A tryptophan sits just ahead of the active-site cysteines of thioredoxin-2, a small redox protein, here from an ecdysozoan. The binder is a nanobody set against that ring and the surface around it. All the structures and binding outcomes that follow are computed, not measured.

The target sequence: MVGEVCLIENLEDLTSKLEKAGDKLVVIDFFAIWCGPCKMIGPKVAELAKEMEDVIFLKVDVDECEDVAAQYQISSMPTFVFIKNSKVLESFAGANYDKLKNTIQKHK

The starting nanobody: QVQLVESGGALVQPGGSLRLSCAASGFAVSSVPHRWYRQAPGKEREWVAGMSKSGKFTSYEDSVKGRFTISRDDARNTVYLQMNSLKPEDTAVYYCNVDLGREYWGQGTQVTVSS

In silico complex, binder last:
């Protein structure tokens, strides 16, 4: 989990990981394997996970976890959702690496 | 047999609109994600848009966001790409694409945007 981007298996798995995160920032990457921008930014997100061990990085495949995507009202990819203490701080869509980094620094 | 046939490409002026069609046979369009790619002369094929098999999730390349819309008609077994506010840089051959264990491509349809 720390130092890598963890693939979420289902809603129960996500809930468990959010509870175990304590007060650390959690970043969720909602993606799909057919999504071009998701494939481009994925390696950069993995790099951030290695650099920022004080931040928990998760990813959700919207085709495999439609219930999770629905709960967070995801309709486009990639979408990044930022959570602390199990509460959503903000979210944005798009493969904008600079915005991703800045948003993480803002909330961690 | 699996087949994809694109149509609707045309010559249009900047600011114009086109709707491309991708007629599928040999599988249901609702059973697999769909993708649109394009290839300009002398350039590599680039991803443009995609849609999940459920139709609930879409994604677009940044330069076409807000202008292009992927959709489908399950009864006609056809996927569409609505292209609005067309620009000269949208000039390309457009391809639809699916992955059914291997990738299948249509023949492409030419879109030309020029005055």
């Amino acid at each position: 989990m720390v130092g890598e981007v963890c693939l979420i298996e289902n809603l129960e798995d996500l809930t468990s990981k959010l509870e175990k995160a304590g007060d650390k920032l959690v970043v969720i990457d909602f993606f799909a394997i057919w999504c071009g921008p998701c494939k481009m930014i994925g390696p950069k997100v993995a790099e951030l996970a290695k650099e920022m061990e004080d931040v928990i990085f998760l990813k959700v495949d919207v085709d495999e976890c439609e219930d999770v995507a629905a709960q967070y009202q995801i309709s486009s990819m990639p979408t990044f959702v930022f959570i602390k203490n199990s509460k959503v701080l903000e979210s944005f869509a798009g493969a904008n690496y600079d915005k991703l980094k800045n948003t993480i620094q803002k909330h961690k | 047999q699996v087949q994809l046939v694109e149509s609707g490409g045309a010559l249009v002026q900047p600011g114009g609109s086109l709707r491309l069609s991708c007629a599928a046979s040999g599988f249901a369009v609702s059973s697999v994600p769909h993708r649109w790619y394009r290839q300009a002369p002398g350039k590599e094929r680039e991803w443009v848009a995609g849609m999940s098999k459920s139709g609930k999730f879409t994604s677009y390349e940044d330069s076409v966001k807000g202008r292009f819309t992927i959709s489908r008609d399950d009864a006609r077994n056809t996927v569409y790409l609505q292209m609005n506010s067309l620009k000269p840089e949208d000039t390309a051959v457009y391809y639809c694409n699916v992955d059914l264990g291997r990738e299948y491509w249509g023949q492409g349809t030419q879109v030309t945007v020029s005055s």

Numbering runs sequentially along each chain, with no antibody scheme. The tryptophan is the target's W34, and the nanobody approaches it with P33 and R35 from CDR1 and W47 from the framework. CDR2 also reaches the target's helical E66 and its loop from I74 to M77.

We begin in CDR2 with S52->D and S59->R. S52 rests against the target's W34, while S59 lies against W34, C35 and M77 and hydrogen-bonds to the M77 backbone. This mutant is predicted to bind far worse, and no reliable pose emerges. Both mutations put a larger, charged group against mostly nonpolar surface, so either could be responsible.

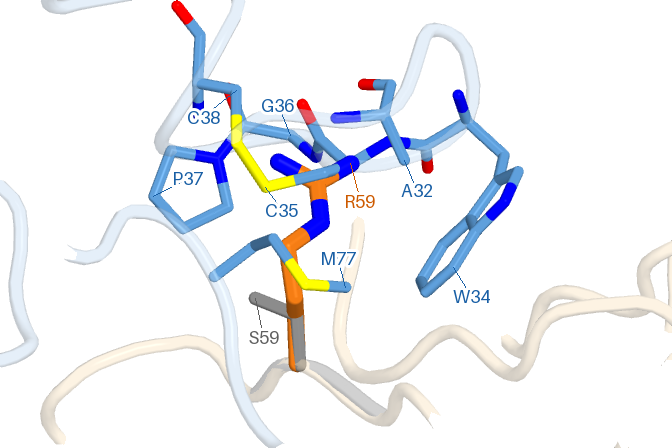
S59->R overlaid on the earlier pose near target W34, C35 and M77, with the old side chain gray, the new one orange and target residues blue. These views use one predicted model apiece and draw its polar contacts as dashes; some don't hold up in repeat predictions, and the text doesn't count them.

The next mutant pairs R35->K, where the nanobody's arginine leans on the target's W34, with S59->I, at the serine beside C35 and M77. Predicted affinity falls sharply, leaving no trustworthy pose. Lysine lacks arginine's flat guanidinium, which suits an aromatic neighbor, and isoleucine adds bulk while removing a hydroxyl. We cannot separate those effects here.

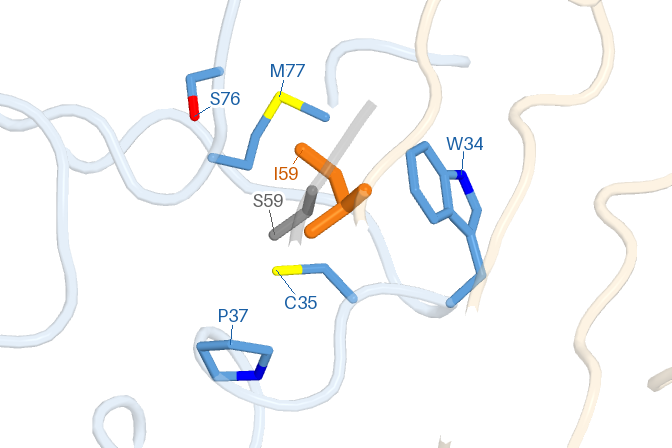
S59->I beside target W34, C35, P37 and M77.

S52->R on its own changes the serine lying against the target's W34. Its modelled binding badly underperforms the running best, still the starting design. The complex has no convincing arrangement. The target's acidic D63 and E66 are nearby, but there is probably too little room for an arginine to exploit them.

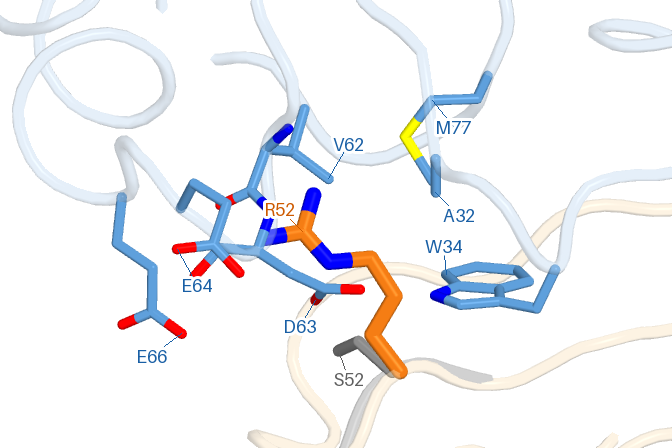
S52->R overlaid on the earlier pose, among target W34, V62, D63 and E66.

S52->G removes that same side chain, and comes with T58->N, at a residue whose backbone hydrogen-bonds to the backbone of the target's S75. The mutant is predicted to associate about as readily as the running best, which stays in place. G52 only grazes W34 and D63, and N58 keeps the backbone bond. The serine's contact looks dispensable, at least in this pairing.

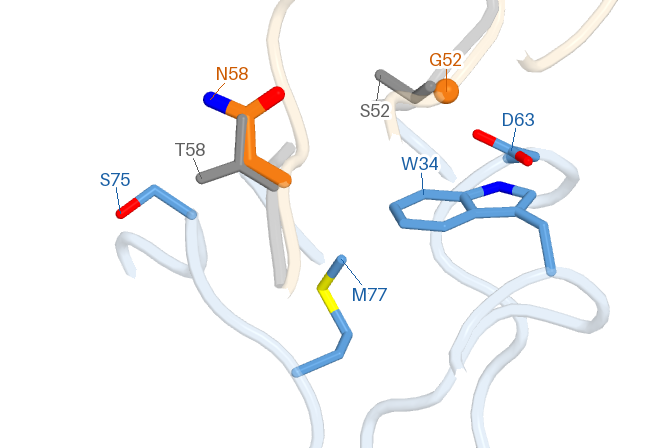
T58->N and S52->G with target W34, D63, S75 and M77.

Now take P33->A and M51->V. The CDR1 proline sits against the target's W34, which the CDR2 methionine only brushes. The interface is predicted to bind better, and both mutations are carried forward. A33 still meets W34 and V51 still brushes it, so these contacts do not explain the gain. Smaller residues may let the loops settle differently, and in this model the nanobody's T58 pairs with the backbone of M77 as well as S75.

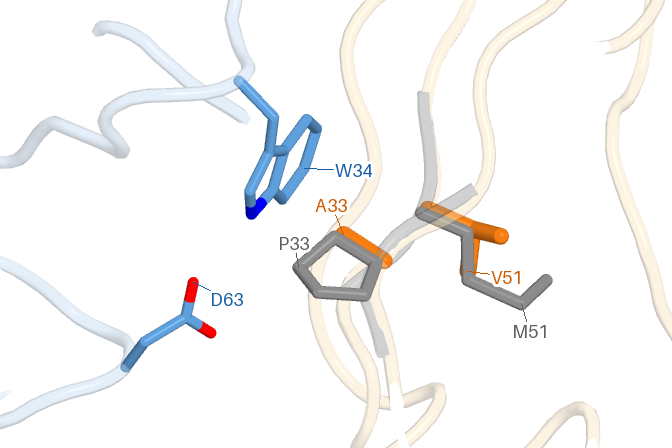
P33->A and M51->V near target W34 and D63.

V51->P and T58->Q alter the valine at the edge of the target's W34 and the threonine paired with S75 and M77. Computed affinity drops steeply, and no dependable pose is found. Proline removes a backbone NH and could distort the start of CDR2, though the glutamine may contribute too.

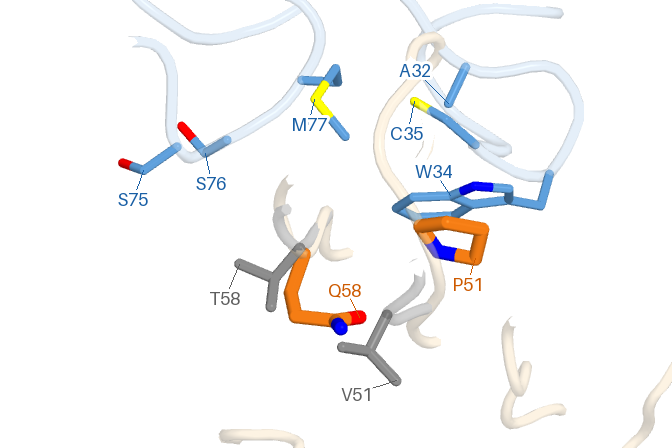
T58->Q and V51->P overlaid on the earlier pose, by target W34, S75 and M77.

S52->I puts a branched hydrocarbon where the serine meets the target's W34. In the prediction, binding falls far short of the running best. I52 presses on W34, D63 and E66. The nanobody's W47 gains contact with W34 and its S54 hydrogen-bonds to E66, but F57 leaves W34 and T58 loses its bond to M77. The extra bulk seems to lever CDR2 out of position.

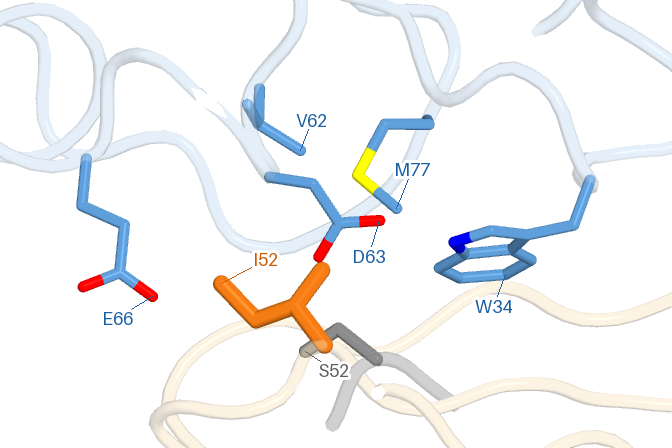
S52->I among target W34, V62, D63 and E66.

S54->L replaces a CDR2 serine that is just within reach of the target's E66. This mutant is expected to associate much less readily. The leucine settles against E66, and the bond between the nanobody's T58 and M77 again disappears. A greasy side chain is a poor partner for a carboxylate, and it may also displace the loop.

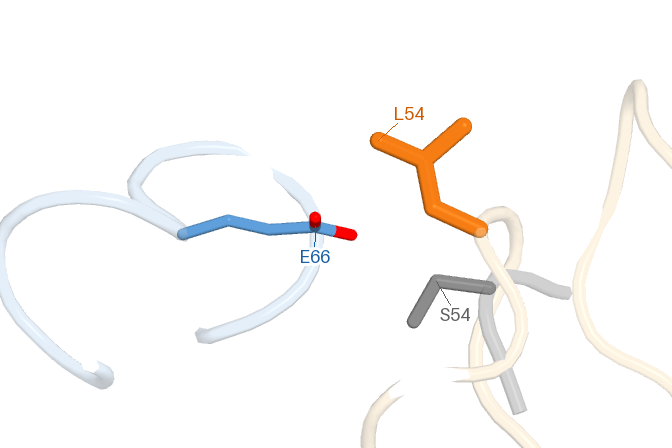
S54->L next to target E66.

V51->I adds one carbon to a residue that only skims the target's W34. The modelled interface binds no differently, so valine stays. Isoleucine skims W34 in the same way, as one might expect from a conservative change at the margin of the site.

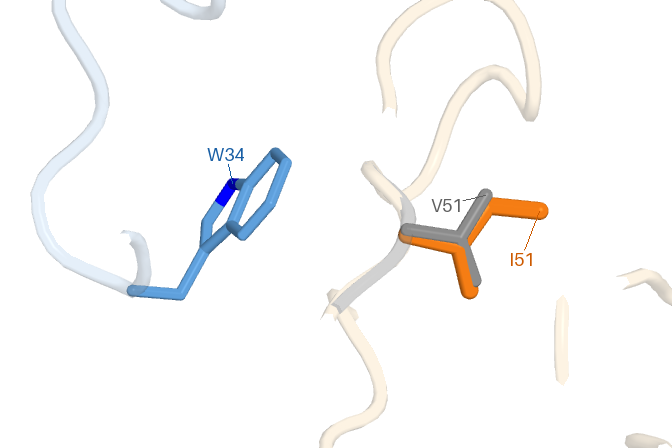
V51->I near target W34.

The next mutations are H34->N, at a nanobody CDR1 residue with no consistent target contact, and T58->F, at the residue paired with the target's S75 and M77. Predicted affinity increases, and this becomes the running best. N34 makes no consistent contact either, F58 keeps the same backbone bonds, and the nanobody's F57 comes off W34. Nothing in those contacts accounts for the improvement, and this mutant alone cannot assign the credit.

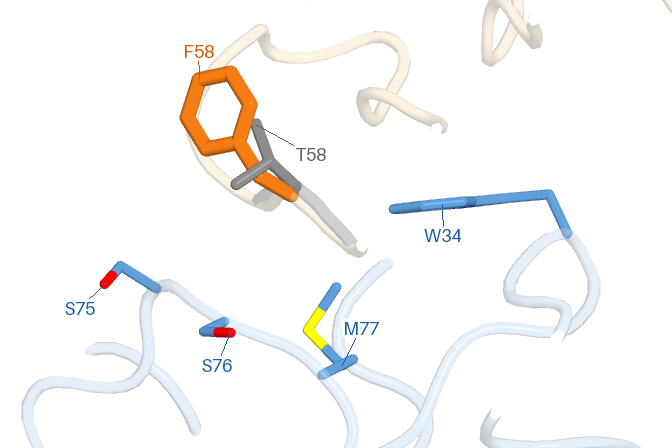
T58->F with target W34, S75, S76 and M77.

V51->Y and F57->Y come together. The valine is at the fringe of the target's W34, and the phenylalanine spreads over V62, E66, A69, I74 and M77. Computed binding underperforms the running best. Y51 remains marginal, while Y57 picks up W34 and S75 and gives up E66, and the nanobody's F58 now leans on S75 and S76. The added hydroxyl at 57 or the bulk at 51 could be awkward to accommodate.

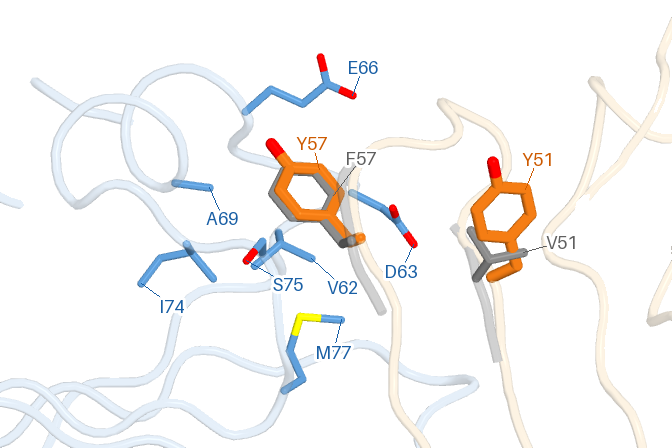
F57->Y and V51->Y, with target V62, E66, A69, I74 and M77.

F58->T restores the original residue opposite the target's S75 and M77, while keeping the nanobody's N34. The mutant is predicted to associate less readily, so phenylalanine stays. Threonine makes the same backbone bonds, which tells us that the side chain itself matters in this background. Perhaps the ring steadies the strand or shields those bonds from water.

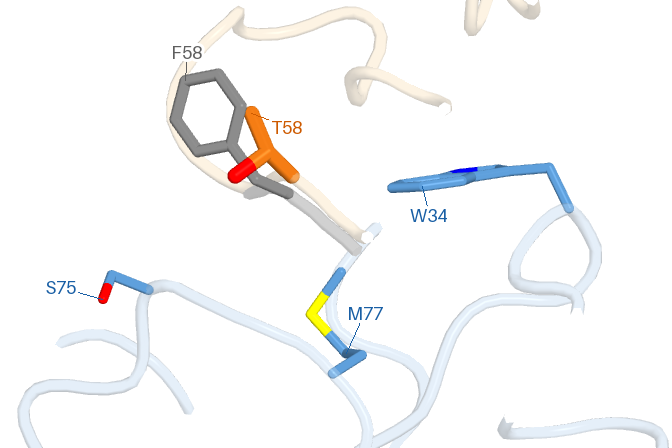
F58->T beside target W34, S75 and M77.

F57->V shrinks the residue covering the target's V62, E66, A69, I74 and M77. The interface is predicted to bind far better, and the valine is carried forward. It keeps V62, I74 and M77, adds S75 and S76, and releases E66 and A69. The nanobody's K53 now lies against E66 and hydrogen-bonds through its backbone to D63. W47 gains W34, S52 eases away from it, and the nanobody's R35 is no longer close to the like-charged K39 of the target. My inference is that the ring was propping the surfaces apart, and valine lets CDR2 seat more closely.

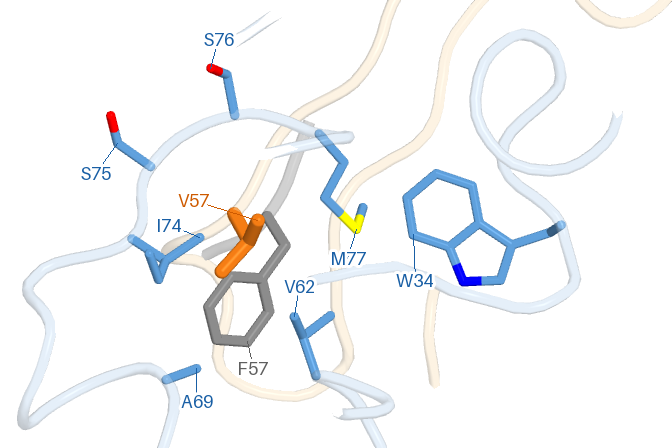
F57->V among target V62, I74, S75, S76 and M77.

G50->D and F58->L change a glycine that grazes the target's W34 and the phenylalanine paired with S75 and M77. Modelled affinity decreases greatly, with no credible pose. A carboxylate where there was no side chain could well crowd the tryptophan, but the loss of the ring at 58 may also count.

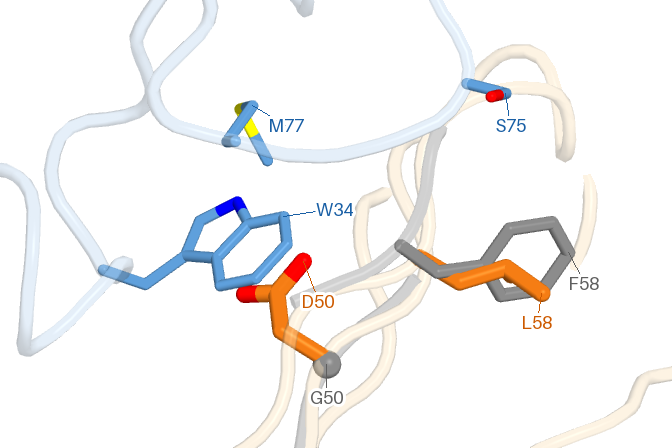
G50->D and F58->L overlaid on the earlier pose, near target W34, S75 and M77.

S52->D now appears alone, at a serine that lightly touches the target's W34, V62 and D63. Its predicted binding is far below the running best, and the pose cannot be placed with confidence. Aspartate is enough to do this here, probably because it brings negative charge into a cramped spot beside D63.

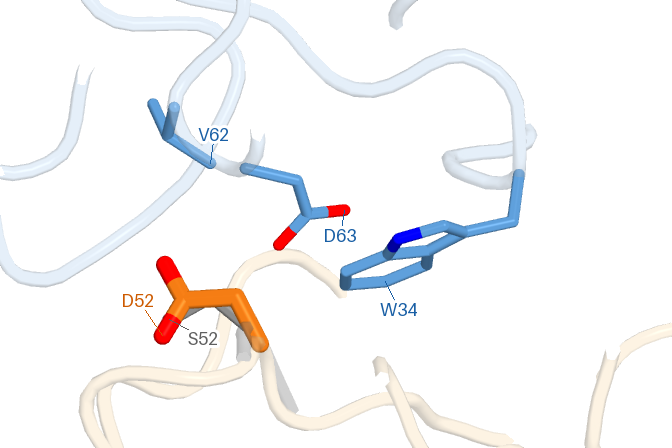
S52->D overlaid on the earlier pose, by target W34, V62 and D63.

V57->Y puts a ring in place of the valine nestled against the target's V62 and I74 to M77. The mutant is expected to associate less readily. Tyrosine reaches A69 and hydrogen-bonds to E66 and the A70 backbone, and the nanobody's K56 forms a salt bridge with E66. However, K53 loses both its packing and its own salt bridge with that glutamate. The new polar bonds apparently do not repay the loss of the compact fit.

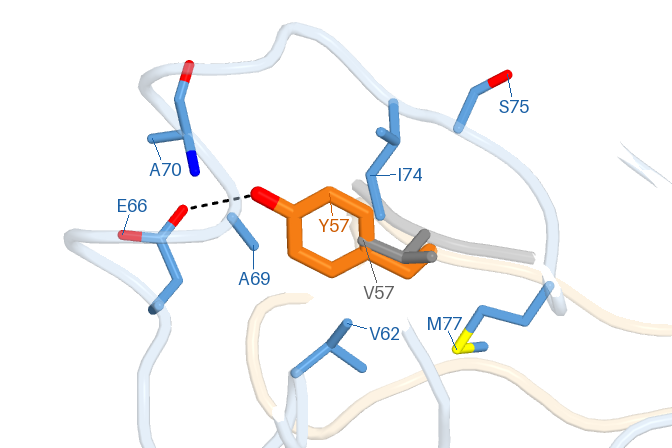
V57->Y with target V62, E66, A69, A70 and I74.

V51->F and S54->A change the valine bordering the target's W34 and the serine that now rests on E66. The computed interface binds far worse. F51 makes only glancing contact and A54 still meets E66, but the nanobody's K53 no longer lies against it. Either a ring at 51 or the missing hydroxyl at 54 could have shifted the loop.

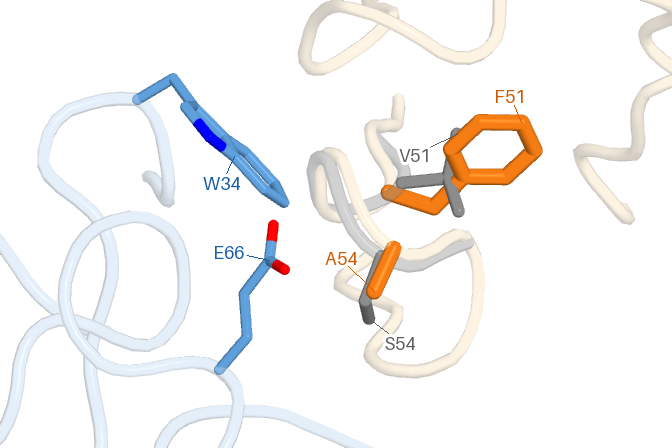
S54->A and V51->F with target W34 and E66.

S52->K and K53->N move a positive charge back by one position. S52 lightly touches the target's W34, V62 and D63, while K53 bonds to D63 and forms a salt bridge with E66. Predicted affinity decreases sharply, and no reliable pose remains. The pair likely overfills position 52 while giving up a well-placed charge at 53.

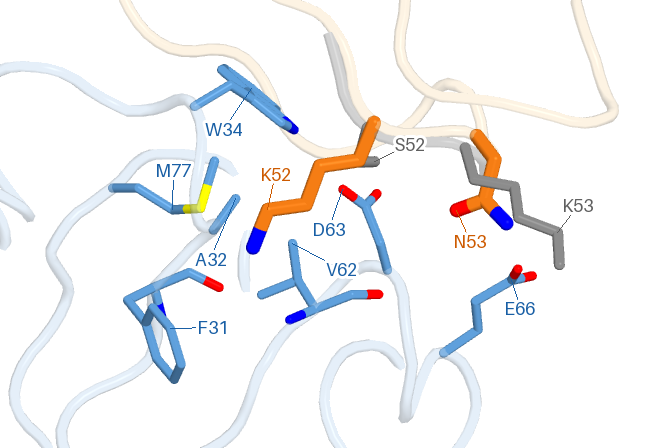
S52->K and K53->N overlaid on the earlier pose, near target W34, D63 and E66.

S52->T adds just a methyl group to the serine beside the target's W34, V62 and D63. Modelled binding underperforms the running best, though by less than with the other enlargements here. T52 presses on all of those residues and on M77 as well. Closer contact again fails to help, which suggests that serine already fills the available space.

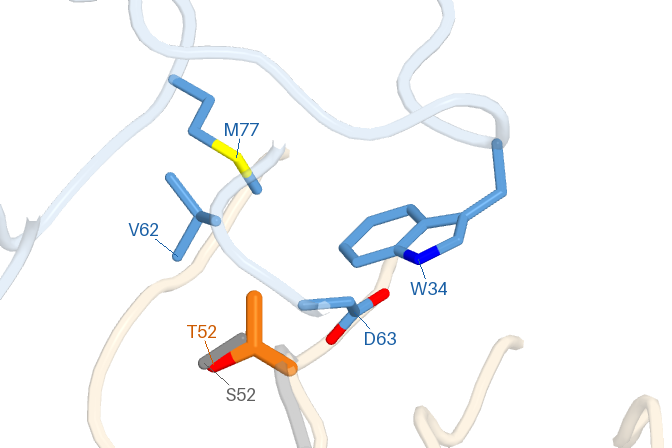
S52->T among target W34, V62, D63 and M77.

The best design overall is the one reached with F57->V, which also carries P33->A, H34->N, M51->V and T58->F. It is predicted to bind far better than the starting nanobody, and its interface is modelled with confidence.

Its sequence: QVQLVESGGALVQPGGSLRLSCAASGFAVSSVANRWYRQAPGKEREWVAGVSKSGKVFSYEDSVKGRFTISRDDARNTVYLQMNSLKPEDTAVYYCNVDLGREYWGQGTQVTVSS

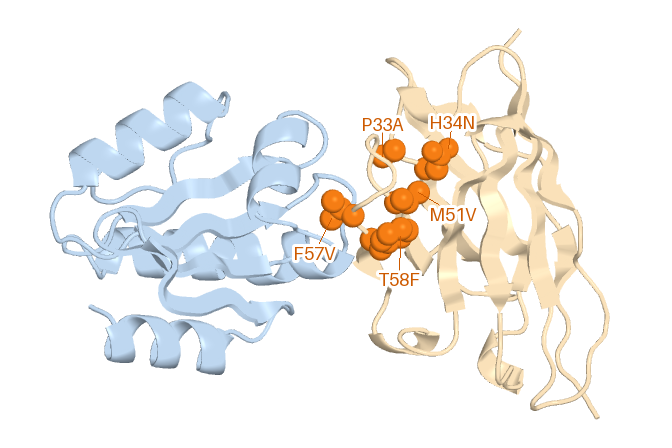
The final complex, with the target pale blue, the nanobody pale orange and the side chains that differ from the start as orange spheres.

The predictions favor a binder that fits closely around the target's W34. The nanobody's A33, R35 and W47 surround the ring, with W47 also covering C35, G36 and P37. Along the target's S75 to M77, they favor backbone pairing from position 58, where phenylalanine does better than threonine, and a compact hydrophobic residue at 57 facing V62, I74 and M77. Serine at 59 bonds to the M77 backbone, though it was only ever replaced alongside other mutations.

At the target's acidic D63 and E66, the favored arrangement is lysine at the nanobody's 53 and a small polar serine at 54. Position 52 should stay no larger than serine, and valine or isoleucine suits 51. The predictions argue against bulk or charge at 52, leucine at 54 and an aromatic ring at 57, even when the larger side chain touches more of the target.